The target is a eukaryotic Condensin complex subunit 1 C-terminal domain-containing protein, possibly a single domain of it.

Target sequence: MSMGDEPLYPIAVLIDELKNDDIQLRLNSIRRLLTIARALGEERTRKELIPFLSENNDDDDEVLLAMAEELGVFIPYVGGVEHAHVLLPPLETLCTVEETCVRDKAVESLCRIGSQMRESDLVDWFIPLVKRLAAGEWFTARVSACGLFHIAYPSASEMLKTELRSIYSQLCQDDMPMVRRSAATNLGKFAATVEPAHLKTDVMSIFEDLTQDVGNLNVDEMKNGEEGWIVVGVDAS

Starting minibinder sequence: SLEDMSIEELRELAERETDDPQVERLMRFNDDFLAEYGGDPGSPHTKRMNAFTARYLRRLLRRARRRR

Co-folded model of the target and the binder:
């Protein structure tokens, strides 16, 4: 019997439960993540549990959705806001998955965490995450990036702010219509954080490009499901 | 292996191995995208959409096989 075996017991139990063929048992394990984290303590949660979740993202969409949701409230369990940045990698991975509801939940959780993060950690960790997603090879990553700019932008330096506005403009011109739709949907939130001087030059240009791409954006109407494709909505379902 | 299969082979396999409604939704989304934005089989839009669809089909197939 080794002195080190007991501290690893909660992770080993989670791994075993996540190997179960029954989706309900796997869901139950994910819904208990906070309990597992509490038993591990803050340091082992940061160093063992969170990295494990970052690397174990090949599951049913319902399980991934639950994981994205649970991580959104994990700040106390990793030791508080000064450690919140450790939650970003597993959520970044979930922002790239194929199922829209999982990505939407991951973006929601990132916004929740990002709004609590220290300004220096937003600069050091959150802004680079947004830039990686915006440059992602898969359109799913770029779709997710559009929903994070309003959290990232206020803390950025003037140089980074100029870069972020430029990246958003590129997302509005993305080759994939799903990305352009996400950019249109999130434009209002992003524009609300942008300085008035830049609204007239940069944001209005973006808005005009989006309205030309989709033809006719009606501010009083969202045409989800009526005429098929809706540019300001989320992915077509 | 699944990684070596074409999107047509993956579609046929998924229809045989699972009745997961997500397969039909995914293929409908793929067909609709290609009807609106696709070109010849070699166009960038066709290649990108088919790569995404194939990746997701492989994941859905792995899930179906895990449950057997």
């Amino acid at each position: 019997m080794s002195m080190g075996d007991e501290p690893l017991y909660p992770i080993a139990v989670l791994i075993d439960e996540l190997k179960n063929d029954d989706i309900q048992l796997r869901l139950n394990s994910i819904r208990r993540l906070l309990t597992i984290a509490r038993a591990l303590g803050e340091e082992r949660t940061r160093k063992e549990l969170i990295p494990f979740l970052s690397e174990n993202n090949d599951d049913d969409d319902e399980v991934l959705l639950a994981m994205a949701e649970e991580l959104g409230v994990f700040i106390p369990y990793v030791g508080g806001v000064e450690h919140a940045h450790v939650l970003l990698p597993p959520l970044e991975t979930l922002c790239t998955v194929e199922e829209t509801c999982v990505r939407d939940k991951a973006v929601e959780s990132l916004c929740r965490i990002g709004s609590q993060m220290r300004e220096s950690d937003l600069v050091d960790w959150f802004i680079p995450l947004v830039k990686r997603l915006a440059a992602g090879e898969w359109f799913t990553a770029r779709v997710s990036a559009c929903g994070l700019f309003h959290i990232a932008y206020p803390s950025a330096s003037e140089m980074l702010k100029t870069e972020l506005r430029s990246i958003y403009s590129q997302l509005c011109q993305d080759d994939m219509p799903m990305v352009r739709r996400s950019a249109a949907t999130n434009l209002g939130k992003f524009a609300a954080t942008v300085e008035p001087a830049h609204l007239k030059t940069d944001v209005m240009s973006i808005f005009e490009d989006l309205t030309q791409d989709v033809g006719n954006l009606n501010v009083d109407e969202m045409k989800n499901g009526e005429e098929g494709w809706i540019v300001v909505g989320v992915d077509a379902s | 292996s699944l990684e070596d299969m074409s999107i047509e082979e993956l579609r046929e396999l998924a229809e045989r191995e699972t009745d997961d409604p997500q397969v039909e939704r995914l293929m409908r989304f793929n067909d609709d995208f290609l009807a609106e934005y696709g070109g010849d089989p070699g166009s960038p839009h066709t290649k990108r959409m088919n790569a995404f669809t194939a990746r997701y089909l492989r994941r859905l197939l792995r899930r179906a096989r895990r449950r057997r």

Every structure and outcome here is computed rather than measured, so each statement about binding is a prediction from a modeled interface.

What does R62V do in the binder's third helix?

Result: The complex's predicted stability is essentially unchanged. Binder R62 forms a salt bridge with target D58, while valine finds no lasting partner. Binder R59 picks up D58, which may compensate, although it and binder R55 lose hydrogen bonds to the target backbone. The starting sequence remains the working design.

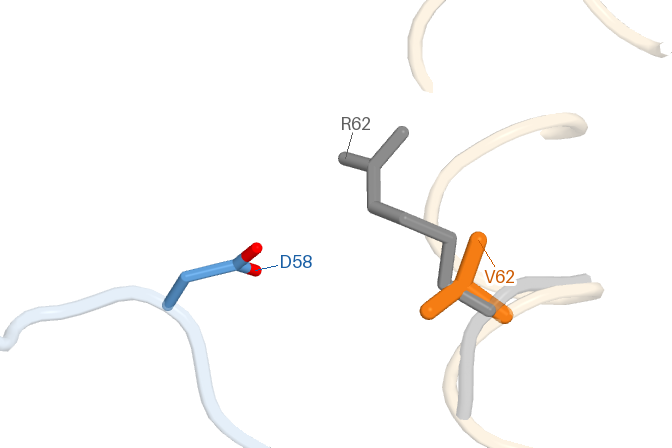
R62V beside target D58, with the old side chain in gray, the new one in orange and target residues in blue. Here and below, any dashes link polar atoms that lie close in one sampled model; only those that persist from model to model count as bonds in the text.

How does F52R, in the same helix, fare?

Result: This replacement is predicted to destabilize the complex. Binder F52 rests against target E98, W138, F139 and T140, and the arginine design cannot be placed reliably. A flexible, charged side chain probably suits this partly aromatic patch less well. F52 stays.

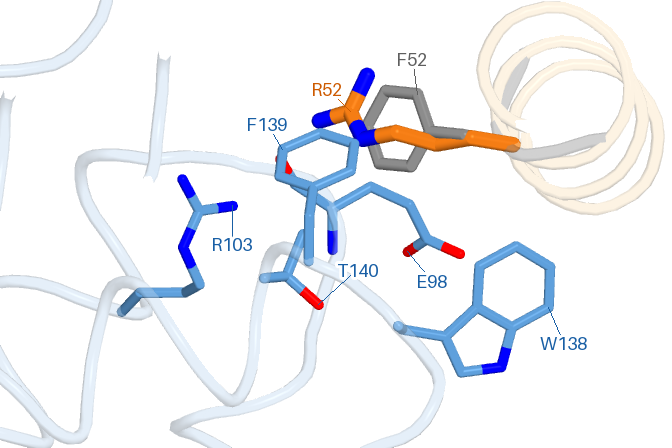
F52R laid onto the working design's pose, with target E98, R103, W138, F139 and T140.

What happens with R67K, near the binder's C-terminus?

Result: Lysine is predicted to destabilize the complex. Binder R67 makes a salt bridge with target D60, while the new design's binding arrangement is uncertain. Both residues are positive, so arginine's reach or its broad guanidinium group may matter. R67 is retained.

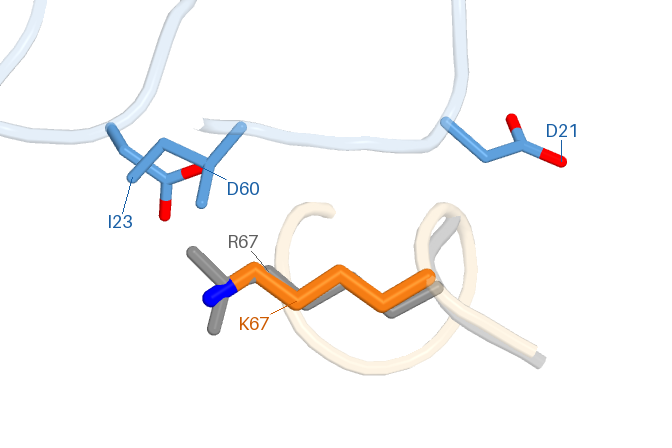
R67K overlaid on the working design's pose, with target D21, I23 and D60.

What about A51I, also in helix 3?

Result: The change is predicted to destabilize the complex, so alanine stays. Binder A51 sits against target W138. The isoleucine design yields no dependable model, but a bulky, branched side chain plausibly fits poorly so close to the tryptophan.

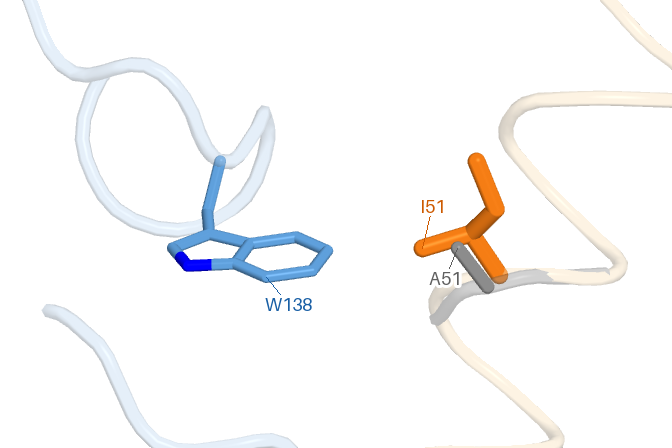
A51I next to target W138.

How does the complex respond to R48H, about a turn earlier?

Result: Histidine is predicted to stabilize the complex greatly. Binder R48 forms a salt bridge with target D175 and touches M176. Histidine gives up that bridge, keeps M176, and adds packing against target W138 and F139 along with a hydrogen bond to the F139 backbone. A compact ring that can both pack and hydrogen-bond seems worth more here than the charge pair. H48 enters the working design.

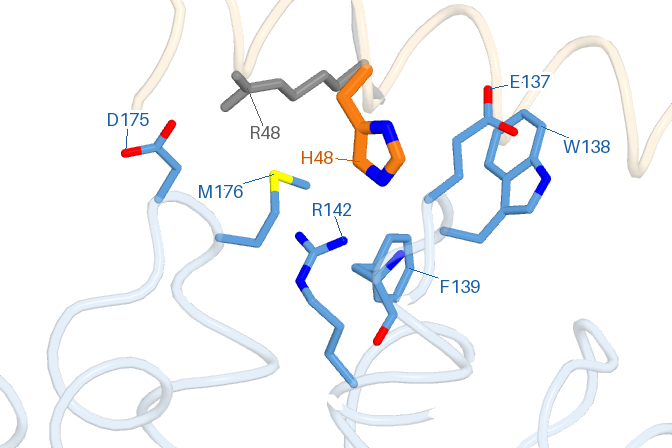
R48H among target E137, W138, F139, R142, D175 and M176.

With H48 in place, what does R63S do late in helix 3?

Result: It is predicted to stabilize the complex. In the working design, binder R63 lies against target D59 and D60, hydrogen-bonds to the D59 backbone and pairs with D61. Serine only grazes D59 and D60. The binder shifts, however, and its R59 gains a salt bridge with target D61 while losing a hydrogen bond to the target N57 backbone. The benefit may come from this rearrangement. S63 is carried forward.

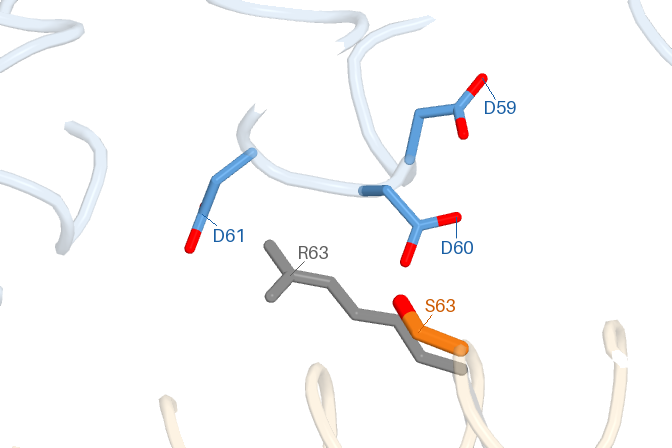
R63S alongside target D59, D60 and D61.

What is the effect of F52M on this working design?

Result: Methionine is predicted to destabilize the complex severely. It touches the same target residues as phenylalanine (E98, W138, F139 and T140), but binder H48 loses its packing on target F139. A rigid ring may help organize the surrounding contacts. The working design keeps F52.

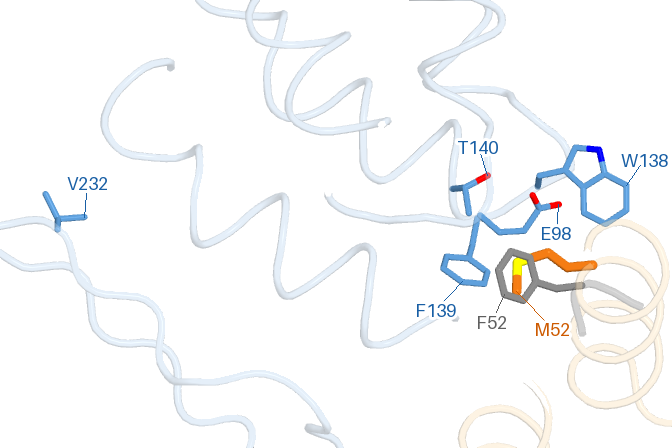
F52M with target E98, W138, F139, T140 and V232.

Back at the end of helix 3, how does R67L do?

Result: Leucine is predicted to destabilize the complex and is set aside. The salt bridge to target D60 disappears, leaving only a faint brush with target D21. Together with the lysine design, this suggests the site prefers arginine's combination of charge and shape.

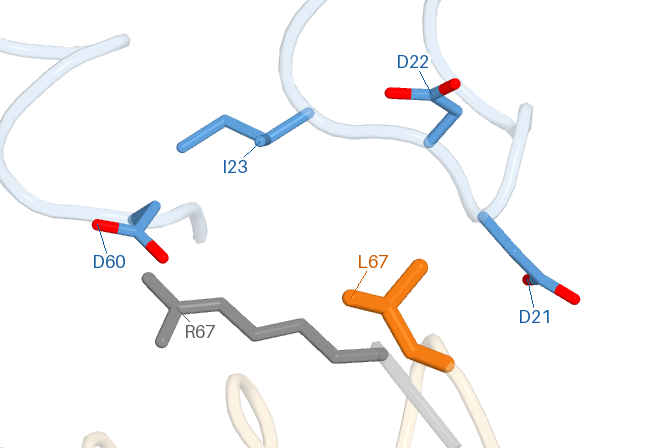
R67L near target D21, D22, I23 and D60.

What follows from R66M, one residue earlier?

Result: This replacement is predicted to destabilize the complex strongly. Binder R66 pairs with target D59, hydrogen-bonds to the target L18 backbone and lies against target R26 despite their like charges. The methionine design has no trustworthy placement, perhaps because it cannot supply those polar interactions. R66 remains.

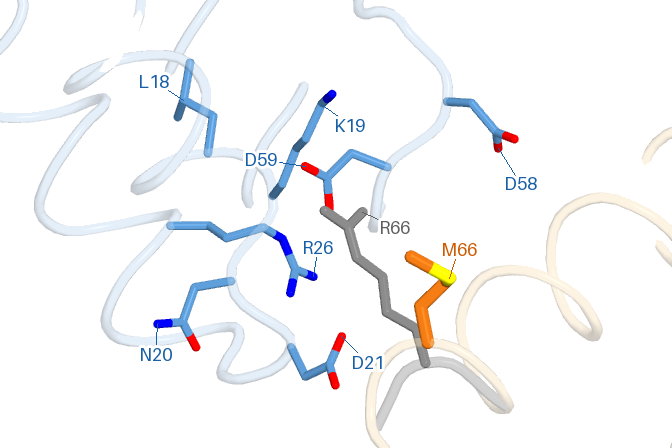
R66M laid onto the working design's pose, with target L18, K19, N20, D21, R26, D58 and D59.

What does F52Y, which adds a hydroxyl to the binder's ring, do?

Result: Predicted stability stays about level. Tyrosine preserves the packing on target E98, W138, F139 and T140 and adds a hydrogen bond to the E98 backbone, while binder Y56 gains contact with target E99. These additions bring no clear advantage, so F52 stays.

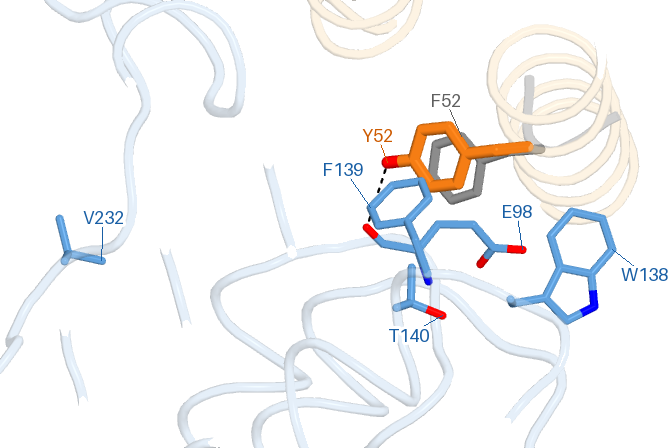
F52Y with target E98, W138, F139, T140 and V232.

How does R59M, midway along helix 3, turn out?

Result: It is predicted to destabilize the complex substantially. Binder R59 bridges target D61 and E98 and hydrogen-bonds to the target D59 backbone. With methionine, the binder's position is unresolved. A positive charge between these acidic residues appears important, and R59 is kept.

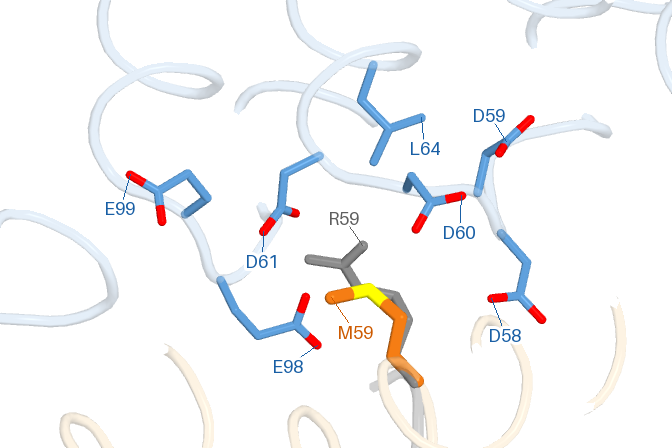
R59M overlaid on the working design's pose, with target D58, D59, D60, D61, L64, E98 and E99.

What about R28E, a charge reversal in the binder's second helix?

Result: The complex is predicted to be about as stable as before. Neither side chain makes a persistent target contact, which probably explains the indifference. Binder R59 gains some packing on target E98, but the working design keeps R28.

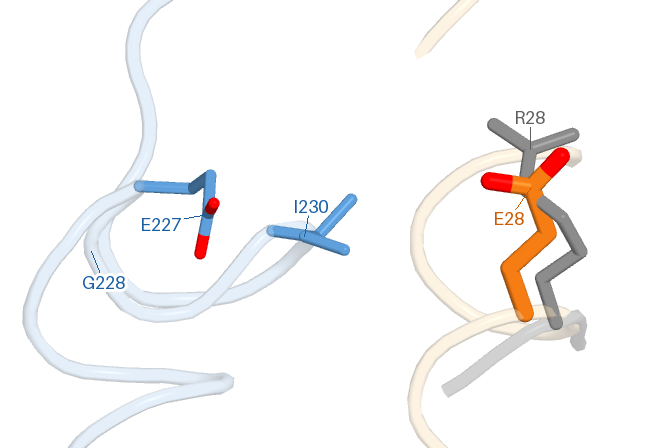
R28E with target E227, G228 and I230.

What does A51V do in helix 3?

Result: Valine is predicted to destabilize the complex sharply. Like alanine, it touches target W138, so the contacts alone do not explain the drop. Valine and isoleucine both branch near the backbone, which could crowd W138 or strain the helix, though it is unclear why the smaller one costs so much. A51 is retained.

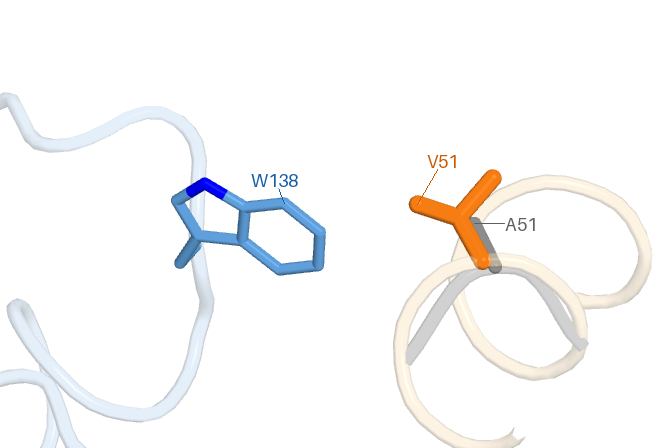
A51V next to target W138.

How does H45I, early in helix 3, compare?

Result: Isoleucine is predicted to stabilize the complex. Binder H45 touches target D175 and hydrogen-bonds to its backbone, whereas isoleucine settles against target M176. Nonpolar contact with the methionine seems to outweigh the lost hydrogen bond. I45 joins H48 and S63 in the working design.

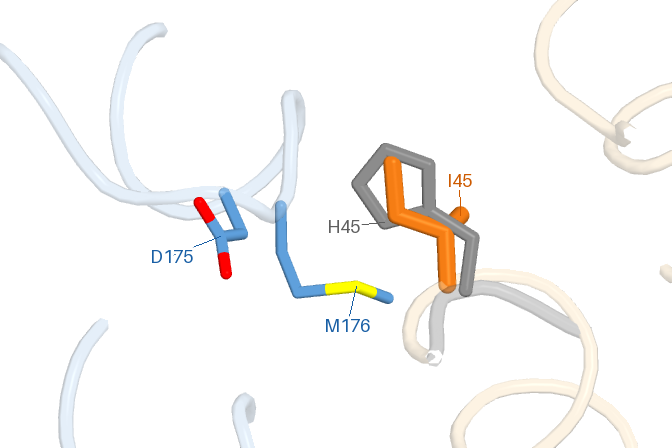
H45I beside target D175 and M176.

What happens when F52W enlarges the binder's ring?

Result: Tryptophan is predicted to destabilize the complex. It still meets target E98, W138, F139 and T140, so no lost partner accounts for the outcome. Across the replacements here, a single six-membered ring appears to fit best. F52 stays.

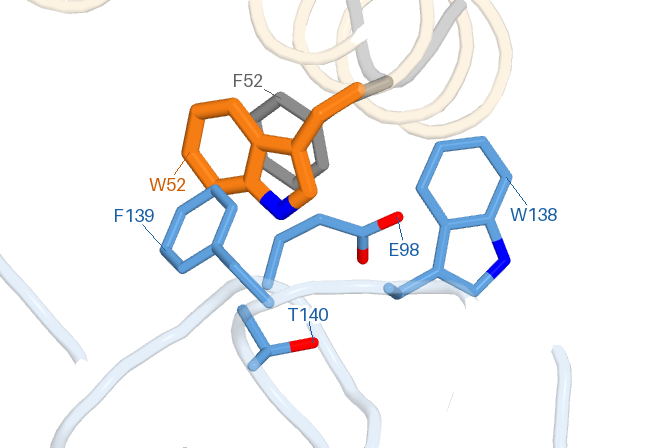
F52W with target E98, W138, F139 and T140.

What comes of I45Y, early in helix 3?

Result: The replacement is predicted to destabilize the complex greatly. Tyrosine trades isoleucine's contact with target M176 for packing and a backbone hydrogen bond at target D175, much as histidine had. Binder F29 also gains contact with target W229. Both rings tried here engage D175 and trail isoleucine, suggesting that M176 is the more useful partner. I45 is kept.

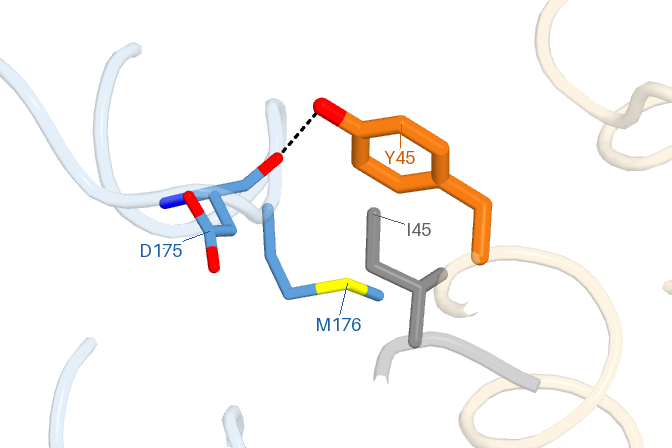
I45Y beside target D175 and M176.

How does R55Y, in the middle of helix 3, affect the design?

Result: It is predicted to destabilize the complex by a wide margin. Binder R55 packs against target E98 and W138, forms a salt bridge with E98 and hydrogen-bonds to the target T96 backbone. Tyrosine retains only W138, and the binder shifts. Its Q22 moves from target E99 to D60 and D61, its Y56 and R59 lose hydrogen bonds, and its D20 approaches the like-charged target D60. Arginine probably helps hold the interface in register, and it stays.

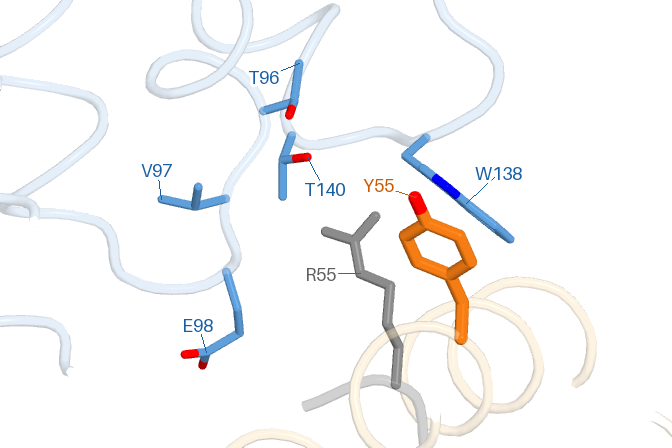
R55Y among target T96, V97, E98, W138 and T140.

The best design overall combines H45I, R48H and R63S, which together are predicted to stabilize the complex greatly relative to the start.

Final sequence: SLEDMSIEELRELAERETDDPQVERLMRFNDDFLAEYGGDPGSPITKHMNAFTARYLRRLLRSARRRR

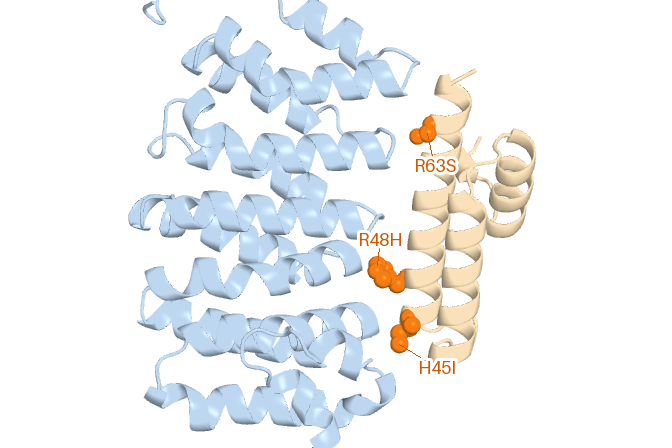
The final complex, with the target in pale blue, the binder in pale orange and the side chains that differ from the start as orange spheres.

The predictions favor a binder whose third helix spans two kinds of target surface. Around target W138, F139 and M176, shape seems to matter most. The preferred binder residues are an aliphatic isoleucine at 45, a histidine that packs and hydrogen-bonds at 48, a small alanine at 51, and phenylalanine or tyrosine at 52. Binder F33 and Y37, from helix 2, extend the packing across target M176 to M178, though neither is varied here.

Along the target's acidic stretches, D58 to D61 and E98 to E99, the predictions favor arginine at binder positions 55, 59, 66 and 67, accompanied by hydrogen bonds from binder Q22 and Y56. Not every arginine is needed: binder position 62 tolerates valine, and 63 does better with serine, which hydrogen-bonds to target D60 in the final model.

On the binder, the predictions argue against valine or isoleucine at 51, flexible chains or an oversized ring at 52, tyrosine at 45, uncharged replacements for the favored arginines, and even lysine at 67.